# A nanobody against a bacterial response regulator

A leucine flanked by glutamates sits on one helix of our target, a bacterial two-component system response regulator, making a greasy spot on an otherwise acidic stretch. We follow variants of a nanobody against this protein, comparing each with the template, the best design so far. All structures and effects on binding come from computed models of the complex, not from measurements.

Target sequence: MDIKRSLLIIDDEPSITKILEHFLKKDFNVIIKSDGSEGMLWLEEGNHADLIIADLHMPNLSGKEFLKVTKASNLYSEIPIIILSGSDESSERIQCLNLGADDFMVKPFNPMEVHAKINAILRRAKRYS

Starting nanobody: QVQLVESGGGLVQAGGSLRLSCAASGFTVGDRNMAWFRRAPGKEREFVAAILRIDGLTFYTDSVKGRFTISRDHAKNTVSLQMNSLRPEDTAVYYCATNEKSDTWAYWGQGTRVTVSA

Predicted starting complex, target first:
């Protein structure tokens, strides 16, 4: 029996989260949060995520701040993070990668590409464990 | 039962400082995640700062980073928000919030009003 990996997706756009959930749920346990502060609460309650997908521009807690806090944590710094952005500016991409993001994707996106990037990141994490 | 009471609001000139306090009862502040939210006139409530239960990490909305500091005092069972370099756009009612073994901010105080004059 294979244990499904868990994905935490933080994005306040229902059209984005519904598409991602639809494409990913057959292979992953998908948890959706529309508020970055509640994404942090979910982790703090002892819930496990194998990978996080976070929107860069969230109303209450920005994706950059979420990224900084999680990567500074002794508990969460090893969780891979993909940042989603509506902007293709390379300065934002570089900042997110320097803050420790494992990947950066621009909206609109191909859900199959997101799925492939998740698998590639998780495959690398497995090789180092 | 969980109760949160904010205090320390008032009128302050731009560039000034103010310290808000949130007294918790019915739980120990170190056992839960604590946050400050604010509601400016005509706007929706927005997140300001949080301090996390397990590792004490703090995080802030972008507009207050470097100016505001959240902290907790276990002896007094309070959470504080030190607000420095205040701006007129910081004018709002400030609310203390906590969760209860959930992924939502379930408990709220009644708020304390902060007015920053130009």
């Amino acid at each position: 029996m294979d244990i499904k990996r868990s994905l935490l997706i933080i994005d306040d756009e229902p059209s984005i989260t519904k598409i991602l959930e639809h494409f990913l749920k057959k292979d992953f346990n998908v948890i959706i949060k529309s508020d970055g502060s509640e994404g942090m609460l979910w982790l703090e309650e002892g819930n496990h995520a194998d990978l996080i997908i976070a929107d860069l521009h969230m109303p209450n807690l920005s994706g950059k701040e979420f990224l900084k806090v999680t990567k500074a944590s002794n508990l969460y710094s090893e969780i891979p993070i993909i940042i989603l952005s509506g902007s293709d500016e390379s300065s934002e991409r570089i900042q997110c990668l320097n803050l420790g993001a494992d990947d950066f994707m621009v909206k609109p996106f191909n859900p199959m590409e997101v799925h492939a990037k998740i698998n590639a990141i998780l495959r690398r994490a497995k090789r180092y464990s | 039962q969980v109760q949160l009471v904010e205090s320390g609001g008032g009128l302050v000139q731009a560039g000034g400082s103010l310290r808000l306090s949130c007294a918790a009862s019915g739980f120990t502040v170190g056992d839960r995640n604590m946050a400050w939210f604010r509601r400016a006139p005509g706007k929706e409530r927005e997140f300001v700062a949080a301090i996390l239960r397990i590792d004490g990490l703090t995080f802030y909305t972008d507009s207050v980073k470097g100016r505001f500091t959240i902290s907790r005092d276990h002896a007094k069972n309070t959470v504080s928000l030190q607000m420095n370099s205040l701006r007129p756009e910081d004018t709002a009612v400030y609310y203390c919030a906590t969760n209860e073994k959930s992924d939502t901010w379930a408990y709220w105080g009644q708020g304390t009003r902060v007015t920053v004059s130009a």

Nanobody residues are numbered sequentially along the chain, not by an antibody scheme.

## Trial 1: Trp105 to Leu

The binder's Trp105, in CDR3, becomes Leu. The starting design cannot be placed reliably on the target, so the tryptophan has no assignable partners. The variant ranks lower, and its placement is also uncertain. Losing the broad indole ring may matter, but there are no contacts to show it.

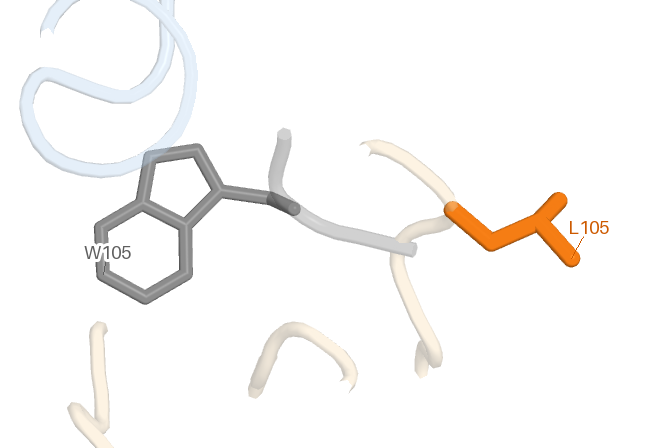
Trp105 to Leu, with the old binder laid onto the new pose, the old side chain gray and the new one orange; target residues, blue in close-ups, are too distant to draw here. In every panel, a dashed line is a polar contact in that particular model; the text follows the consensus of the predictions, so the two can differ.

## Trial 2: Asn99 to Leu and Lys101 to Ala

Two polar CDR3 residues without defined contacts turn nonpolar, Asn99 to Leu and Lys101 to Ala. The pair is predicted to impair binding. The complex stays ill-defined, so we cannot say which change is responsible or why.

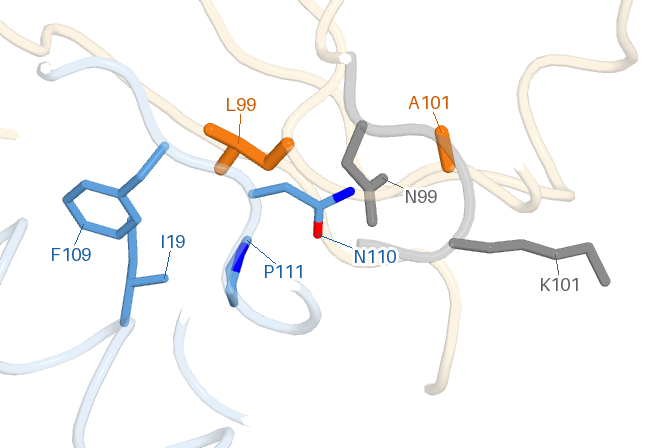
Asn99 to Leu and Lys101 to Ala, with the old binder laid onto the new pose, near target Ile19, Phe109, Asn110 and Pro111.

## Trial 3: Thr58 to Tyr

In CDR2, changing Thr58 to Tyr puts a large aromatic ring in place of a small branched side chain whose partners are unknown. This is expected to hurt. No dependable binding mode emerges to explain the result.

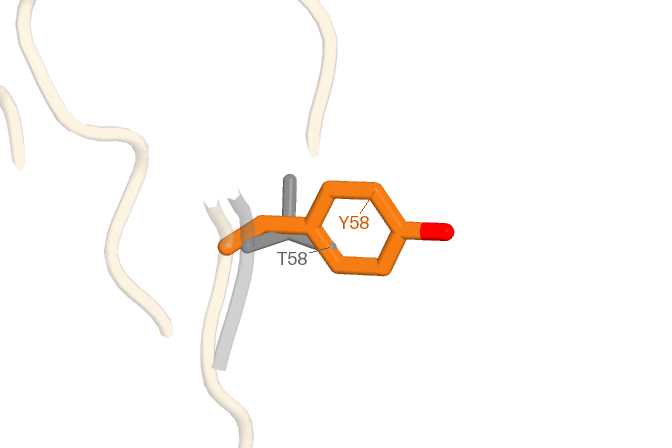
Thr58 to Tyr, with the old binder laid onto the new pose and no target residue near enough to draw.

## Trial 4: Asn33 to Pro and Thr104 to Met

This trial changes Asn33 to Pro in CDR1 and Thr104 to Met in CDR3, again without known contacts. Together they are expected to reduce affinity, and the starting design remains the template. Proline restricts the backbone and removes its amide hydrogen, but without a trustworthy pose that explanation is a guess.

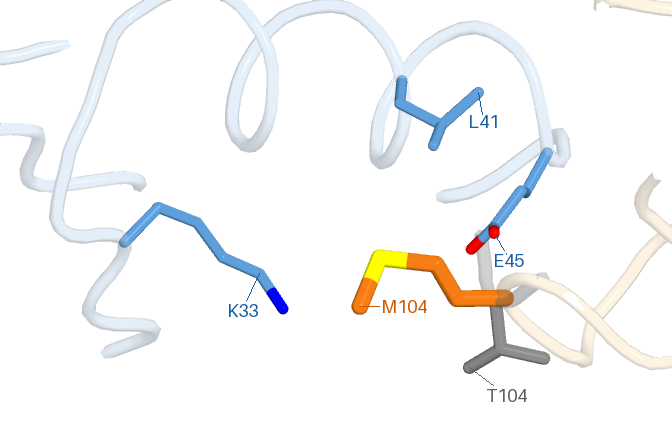
Thr104 to Met, with the old binder laid onto the new pose, near target Lys33, Leu41 and Glu45.

## Trial 5: Phe59 to Val and Lys101 to Gly

Two binder side chains with no assigned partners shrink, Phe59 to Val in CDR2 and Lys101 to Gly in CDR3. The combination is predicted to improve binding and becomes the template.

The nanobody now has a defined position, against the helix bearing the target's Leu41. Its Val59 rests against target Val69, while Gly101 only grazes target Glu45. Valine may fit where phenylalanine is too bulky, or glycine may let CDR3 bend more favorably. This trial cannot separate the two.

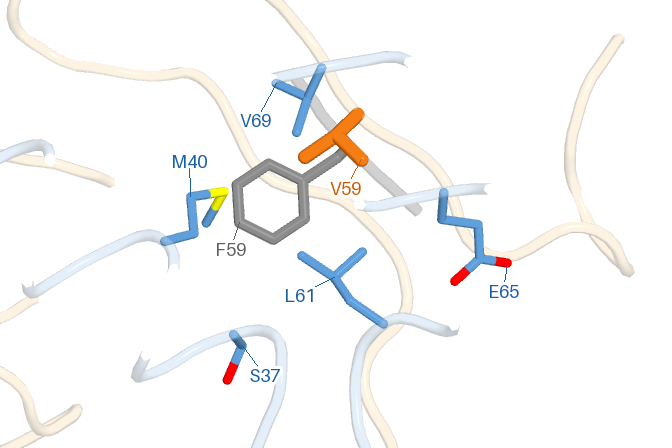
Phe59 to Val, with target Ser37, Met40, Leu61, Glu65 and Val69.

## Trial 6: Ser102 to His and Thr104 to Leu

In CDR3, Ser102 brushes the target's Leu41 and Glu45, and Thr104 lies against its Glu38. Changing Ser102 to His and Thr104 to Leu is predicted to destabilize the complex severely. The defined pose disappears. Histidine may crowd the helix, or leucine may be a poor neighbor for a carboxylate.

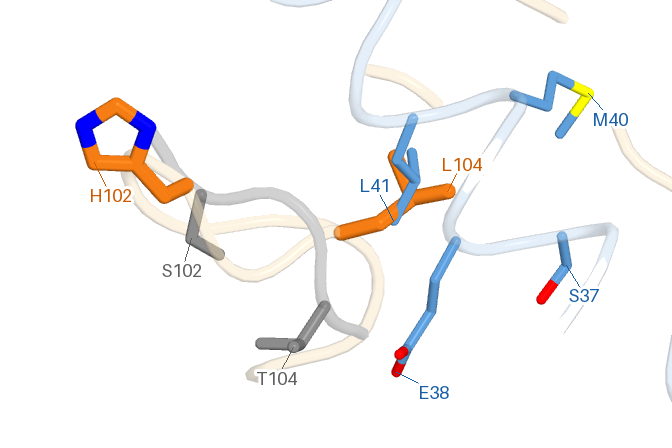
Ser102 to His and Thr104 to Leu, laid onto the template's pose beside target Ser37, Glu38, Met40 and Leu41.

## Trial 7: Asn33 to Arg and Trp105 to Phe

Here the changes are Asn33 to Arg in CDR1 and Trp105 to Phe in CDR3. The asparagine touches target Leu41 and Glu44; the tryptophan lies against target Leu41 and Ser37, hydrogen-bonding to the serine. The variant ranks far lower and cannot be placed reliably. Phenylalanine lacks the indole's hydrogen-bond donor, and arginine may be too long despite the acidic neighborhood. Either could be the cause.

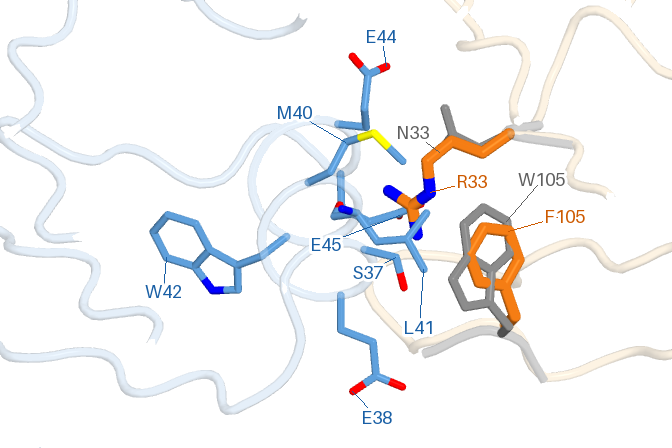
Asn33 to Arg and Trp105 to Phe, laid onto the template's pose near target residues including Ser37, Leu41 and Glu44.

## Trial 8: Ile54 to Ser and Trp105 to Leu

CDR2's Ile54 contacts target Leu75 and Glu44, with a backbone hydrogen bond to the latter. Changing Ile54 to Ser is paired with Trp105 to Leu, beside target Ser37 and Leu41. Affinity is expected to drop sharply, and no clear binding mode survives. Both changes remove nonpolar surface, a plausible cause. Leu105 alone ranks lower in the starting design, but the serine's share is unknown.

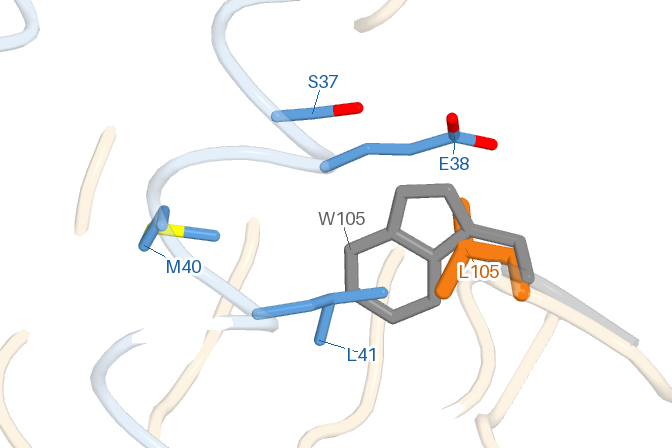
Trp105 to Leu, laid onto the template's pose beside target Ser37, Glu38, Met40 and Leu41.

## Trial 9: Ser102 to Tyr

The only change is Ser102 to Tyr, where CDR3 lightly meets target Leu41 and Glu45. It is expected to hurt badly, and the nanobody's position becomes uncertain. Light contact need not mean spare room: the loop probably cannot accommodate a ring here and keep its shape.

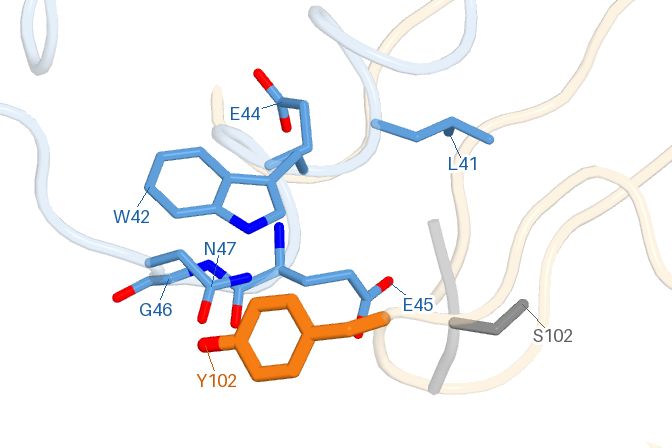
Ser102 to Tyr, laid onto the template's pose near target residues including Leu41, Trp42 and Glu45.

## Trial 10: Asn99 to Arg and Trp105 to Met

The binder's Asn99 touches target Leu41 and hydrogen-bonds to Glu45, while its Trp105 meets the same leucine and target Ser37. Changing Asn99 to Arg and Trp105 to Met is predicted to impair binding greatly, leaving no reliable contacts to inspect. Methionine cannot reproduce the indole's shape or donor, and arginine may overshoot a glutamate that asparagine already reaches.

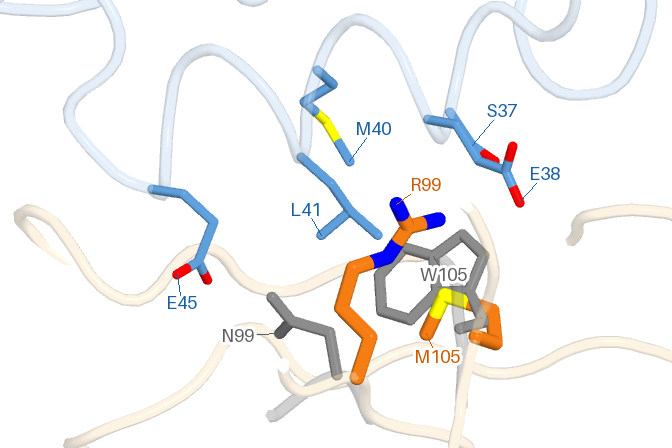
Asn99 to Arg and Trp105 to Met, laid onto the template's pose beside target Ser37, Glu38, Met40, Leu41 and Glu45.

## Trial 11: Leu52 to Ser

In CDR2, Leu52 leans on target Met40 and Glu44. With the single change of Leu52 to Ser, the design ranks far lower and loses its settled pose. Serine is short and polar, so it likely gives up useful hydrophobic contact with the helix.

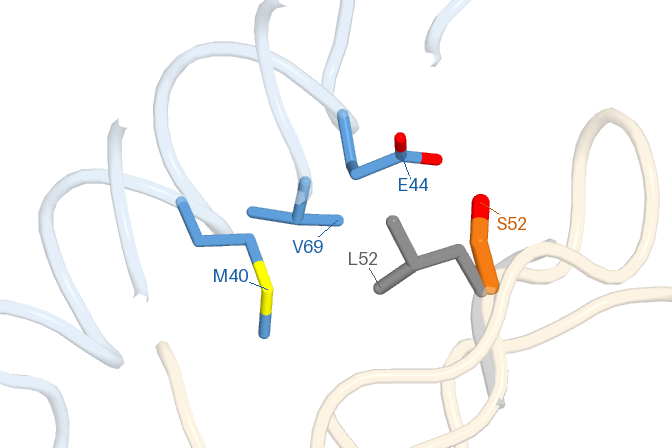
Leu52 to Ser, laid onto the template's pose beside target Met40, Glu44 and Val69.

## Trial 12: Asp55 to Glu

CDR2's Asp55 hydrogen-bonds to target Ser73 and sits near the like charge of target Glu44. Changing Asp55 to Glu adds one methylene. This is expected to enhance affinity substantially, and it is carried forward.

Glu55 keeps the Ser73 bond, nestles against the target loop at Ser73 and Asn74, and hydrogen-bonds to the Asn74 backbone. The close approach to Glu44 is gone, so the extra reach probably both eases repulsion and improves the fit. Elsewhere, binder Arg53 gains a backbone hydrogen bond to target Glu44, and binder Lys65 and Asp103 meet target Glu65 and Leu41, respectively.

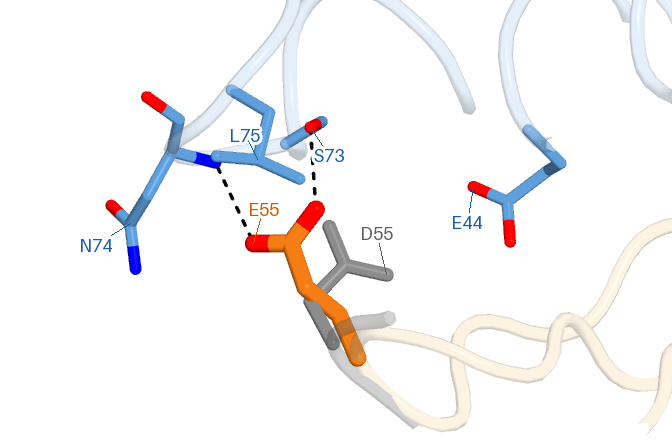
Asp55 to Glu, with target Glu44, Ser73, Asn74 and Leu75.

## Trial 13: Asn33 to Ser and Leu52 to Val

In this template, the binder's Asn33 touches target Leu41 and Glu44, and its Leu52 also touches Glu44. Shortening both, Asn33 to Ser and Leu52 to Val, is predicted to destabilize the complex markedly. The model no longer places the nanobody with confidence. One or both smaller side chains may fall short of the helix.

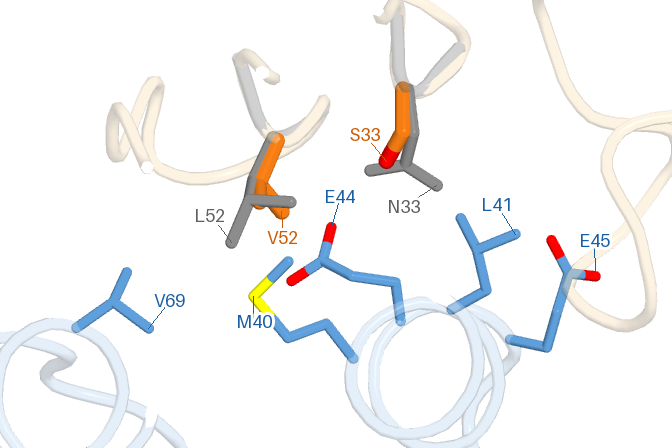
Asn33 to Ser and Leu52 to Val, laid onto the template's pose beside target Met40, Leu41, Glu44, Glu45 and Val69.

## Trial 14: Thr104 to Asn and Trp105 to Asn

Adjacent CDR3 residues change, Thr104 to Asn where the loop touches target Glu38, and Trp105 to Asn where it meets target Ser37 and Leu41. The result ranks far lower, with no dependable pose. Asparagine can donate hydrogen bonds but offers leucine little nonpolar surface, which may explain the loss; the threonine change could also contribute.

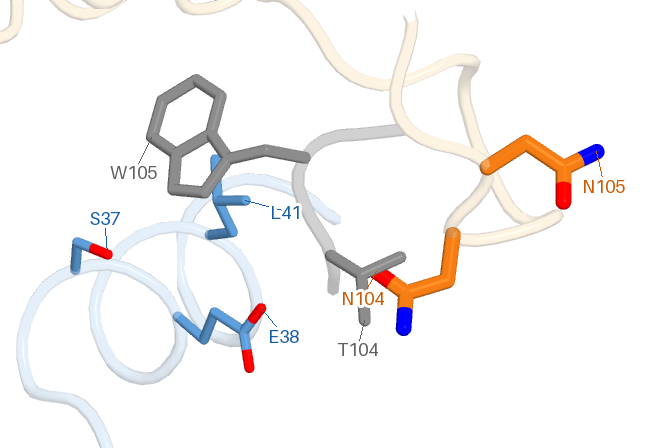
Thr104 to Asn and Trp105 to Asn, laid onto the template's pose beside target Ser37, Glu38 and Leu41.

## Trial 15: Val59 to Ala

CDR2's Val59 now contacts a hydrophobic patch formed by target Met40, Leu61 and Val69. Trimming Val59 to Ala is expected to help, and this variant becomes the template.

Alanine retains only the Met40 contact. However, binder Tyr60 gains a backbone hydrogen bond to target Glu65, and binder Asp62 no longer sits close to that like charge. The smaller side chain seems to let the neighboring framework settle more favorably, outweighing the lost packing.

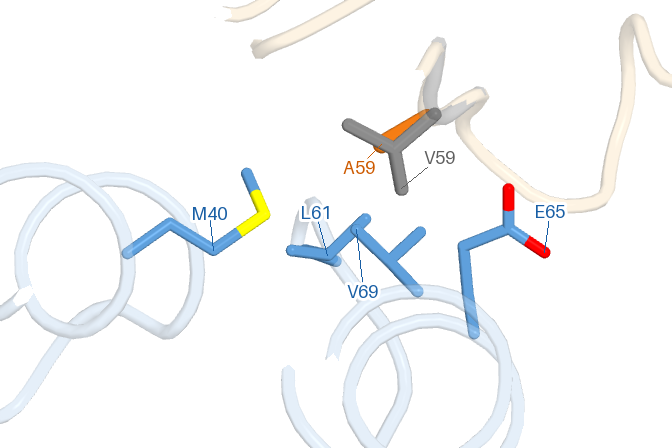
Val59 to Ala, with target Met40, Leu61, Glu65 and Val69.

## Trial 16: Leu52 to Tyr and Asp103 to Ser

The changes are Leu52 to Tyr in CDR2 and Asp103 to Ser in CDR3. The leucine touches target Glu44; the aspartate forms a salt bridge with target Lys33 and lies against Leu41 and Trp42. The pair is predicted to stabilize the complex and is kept.

Tyr52 spreads across target Met40, Leu41 and Glu44 and hydrogen-bonds to the Ser37 backbone. Ser103 replaces the salt bridge with a hydrogen bond to Lys33, still touching Leu41 and Trp42. Binder Ala59 shifts from target Met40 to Leu61, and binder Trp105 picks up target Glu38. The gain could reflect the ring's wider coverage, less negative charge near an acidic helix, or both.

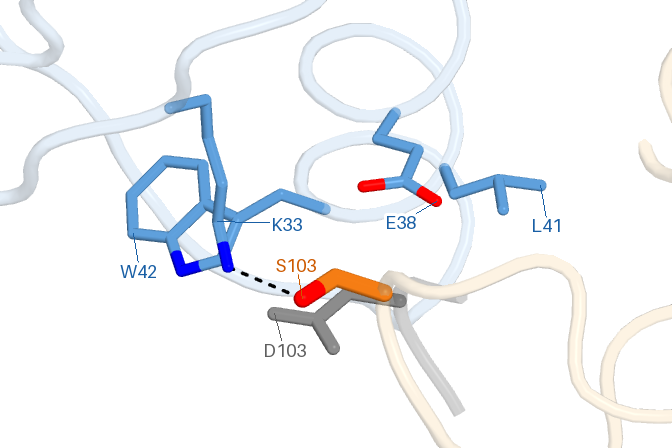
Asp103 to Ser, with target Lys33, Glu38, Leu41 and Trp42.

## The resulting design

The best design overall is that of trial 16, which carries Tyr52, Glu55, Ala59, Gly101 and Ser103. It ranks far higher than the start, and its interface is predicted with confidence.

Final nanobody: QVQLVESGGGLVQAGGSLRLSCAASGFTVGDRNMAWFRRAPGKEREFVAAIYRIEGLTAYTDSVKGRFTISRDHAKNTVSLQMNSLRPEDTAVYYCATNEGSSTWAYWGQGTRVTVSA

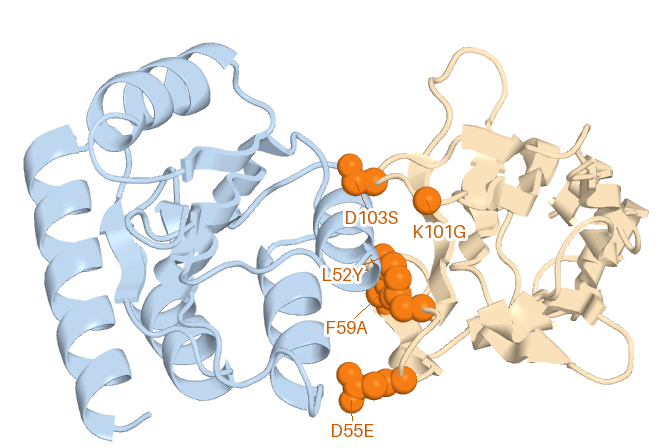
The whole final complex, with the target pale blue, the binder pale orange and side chains that differ from the start as orange spheres.

## What this target wants from a binder

The predictions favor surrounding the target's Leu41 with side chains that combine close packing with polar groups suited to its neighbors. Binder Asn33, Tyr52, Asn99, Ser103 and Trp105 all touch it. Position 52 appears to need bulk, as leucine or tyrosine. At 105 the models favor tryptophan: every variant replacing it ranks lower, although most carry a second change. Asn33, Asn99 and Thr104 also look worth keeping, on the evidence of paired changes alone.

Beyond that helix, binder Ile54 and Leu57 supply nonpolar contact with target Leu75 and Val69, respectively. Glutamate is favored over aspartate at 55, where it reaches the target's Ser73 and Asn74. A small residue is favored at 59, beside the framework surface where binder Phe47, Tyr60, Thr61, Asp62 and Lys65 engage the target between Asn60 and Glu65.

The predictions argue against a bulky ring at binder position 102 and a small polar residue at 52. Nor do they support simply adding positive charge to match this acidic surface, since both variants introducing arginine rank far lower, though both also lose Trp105.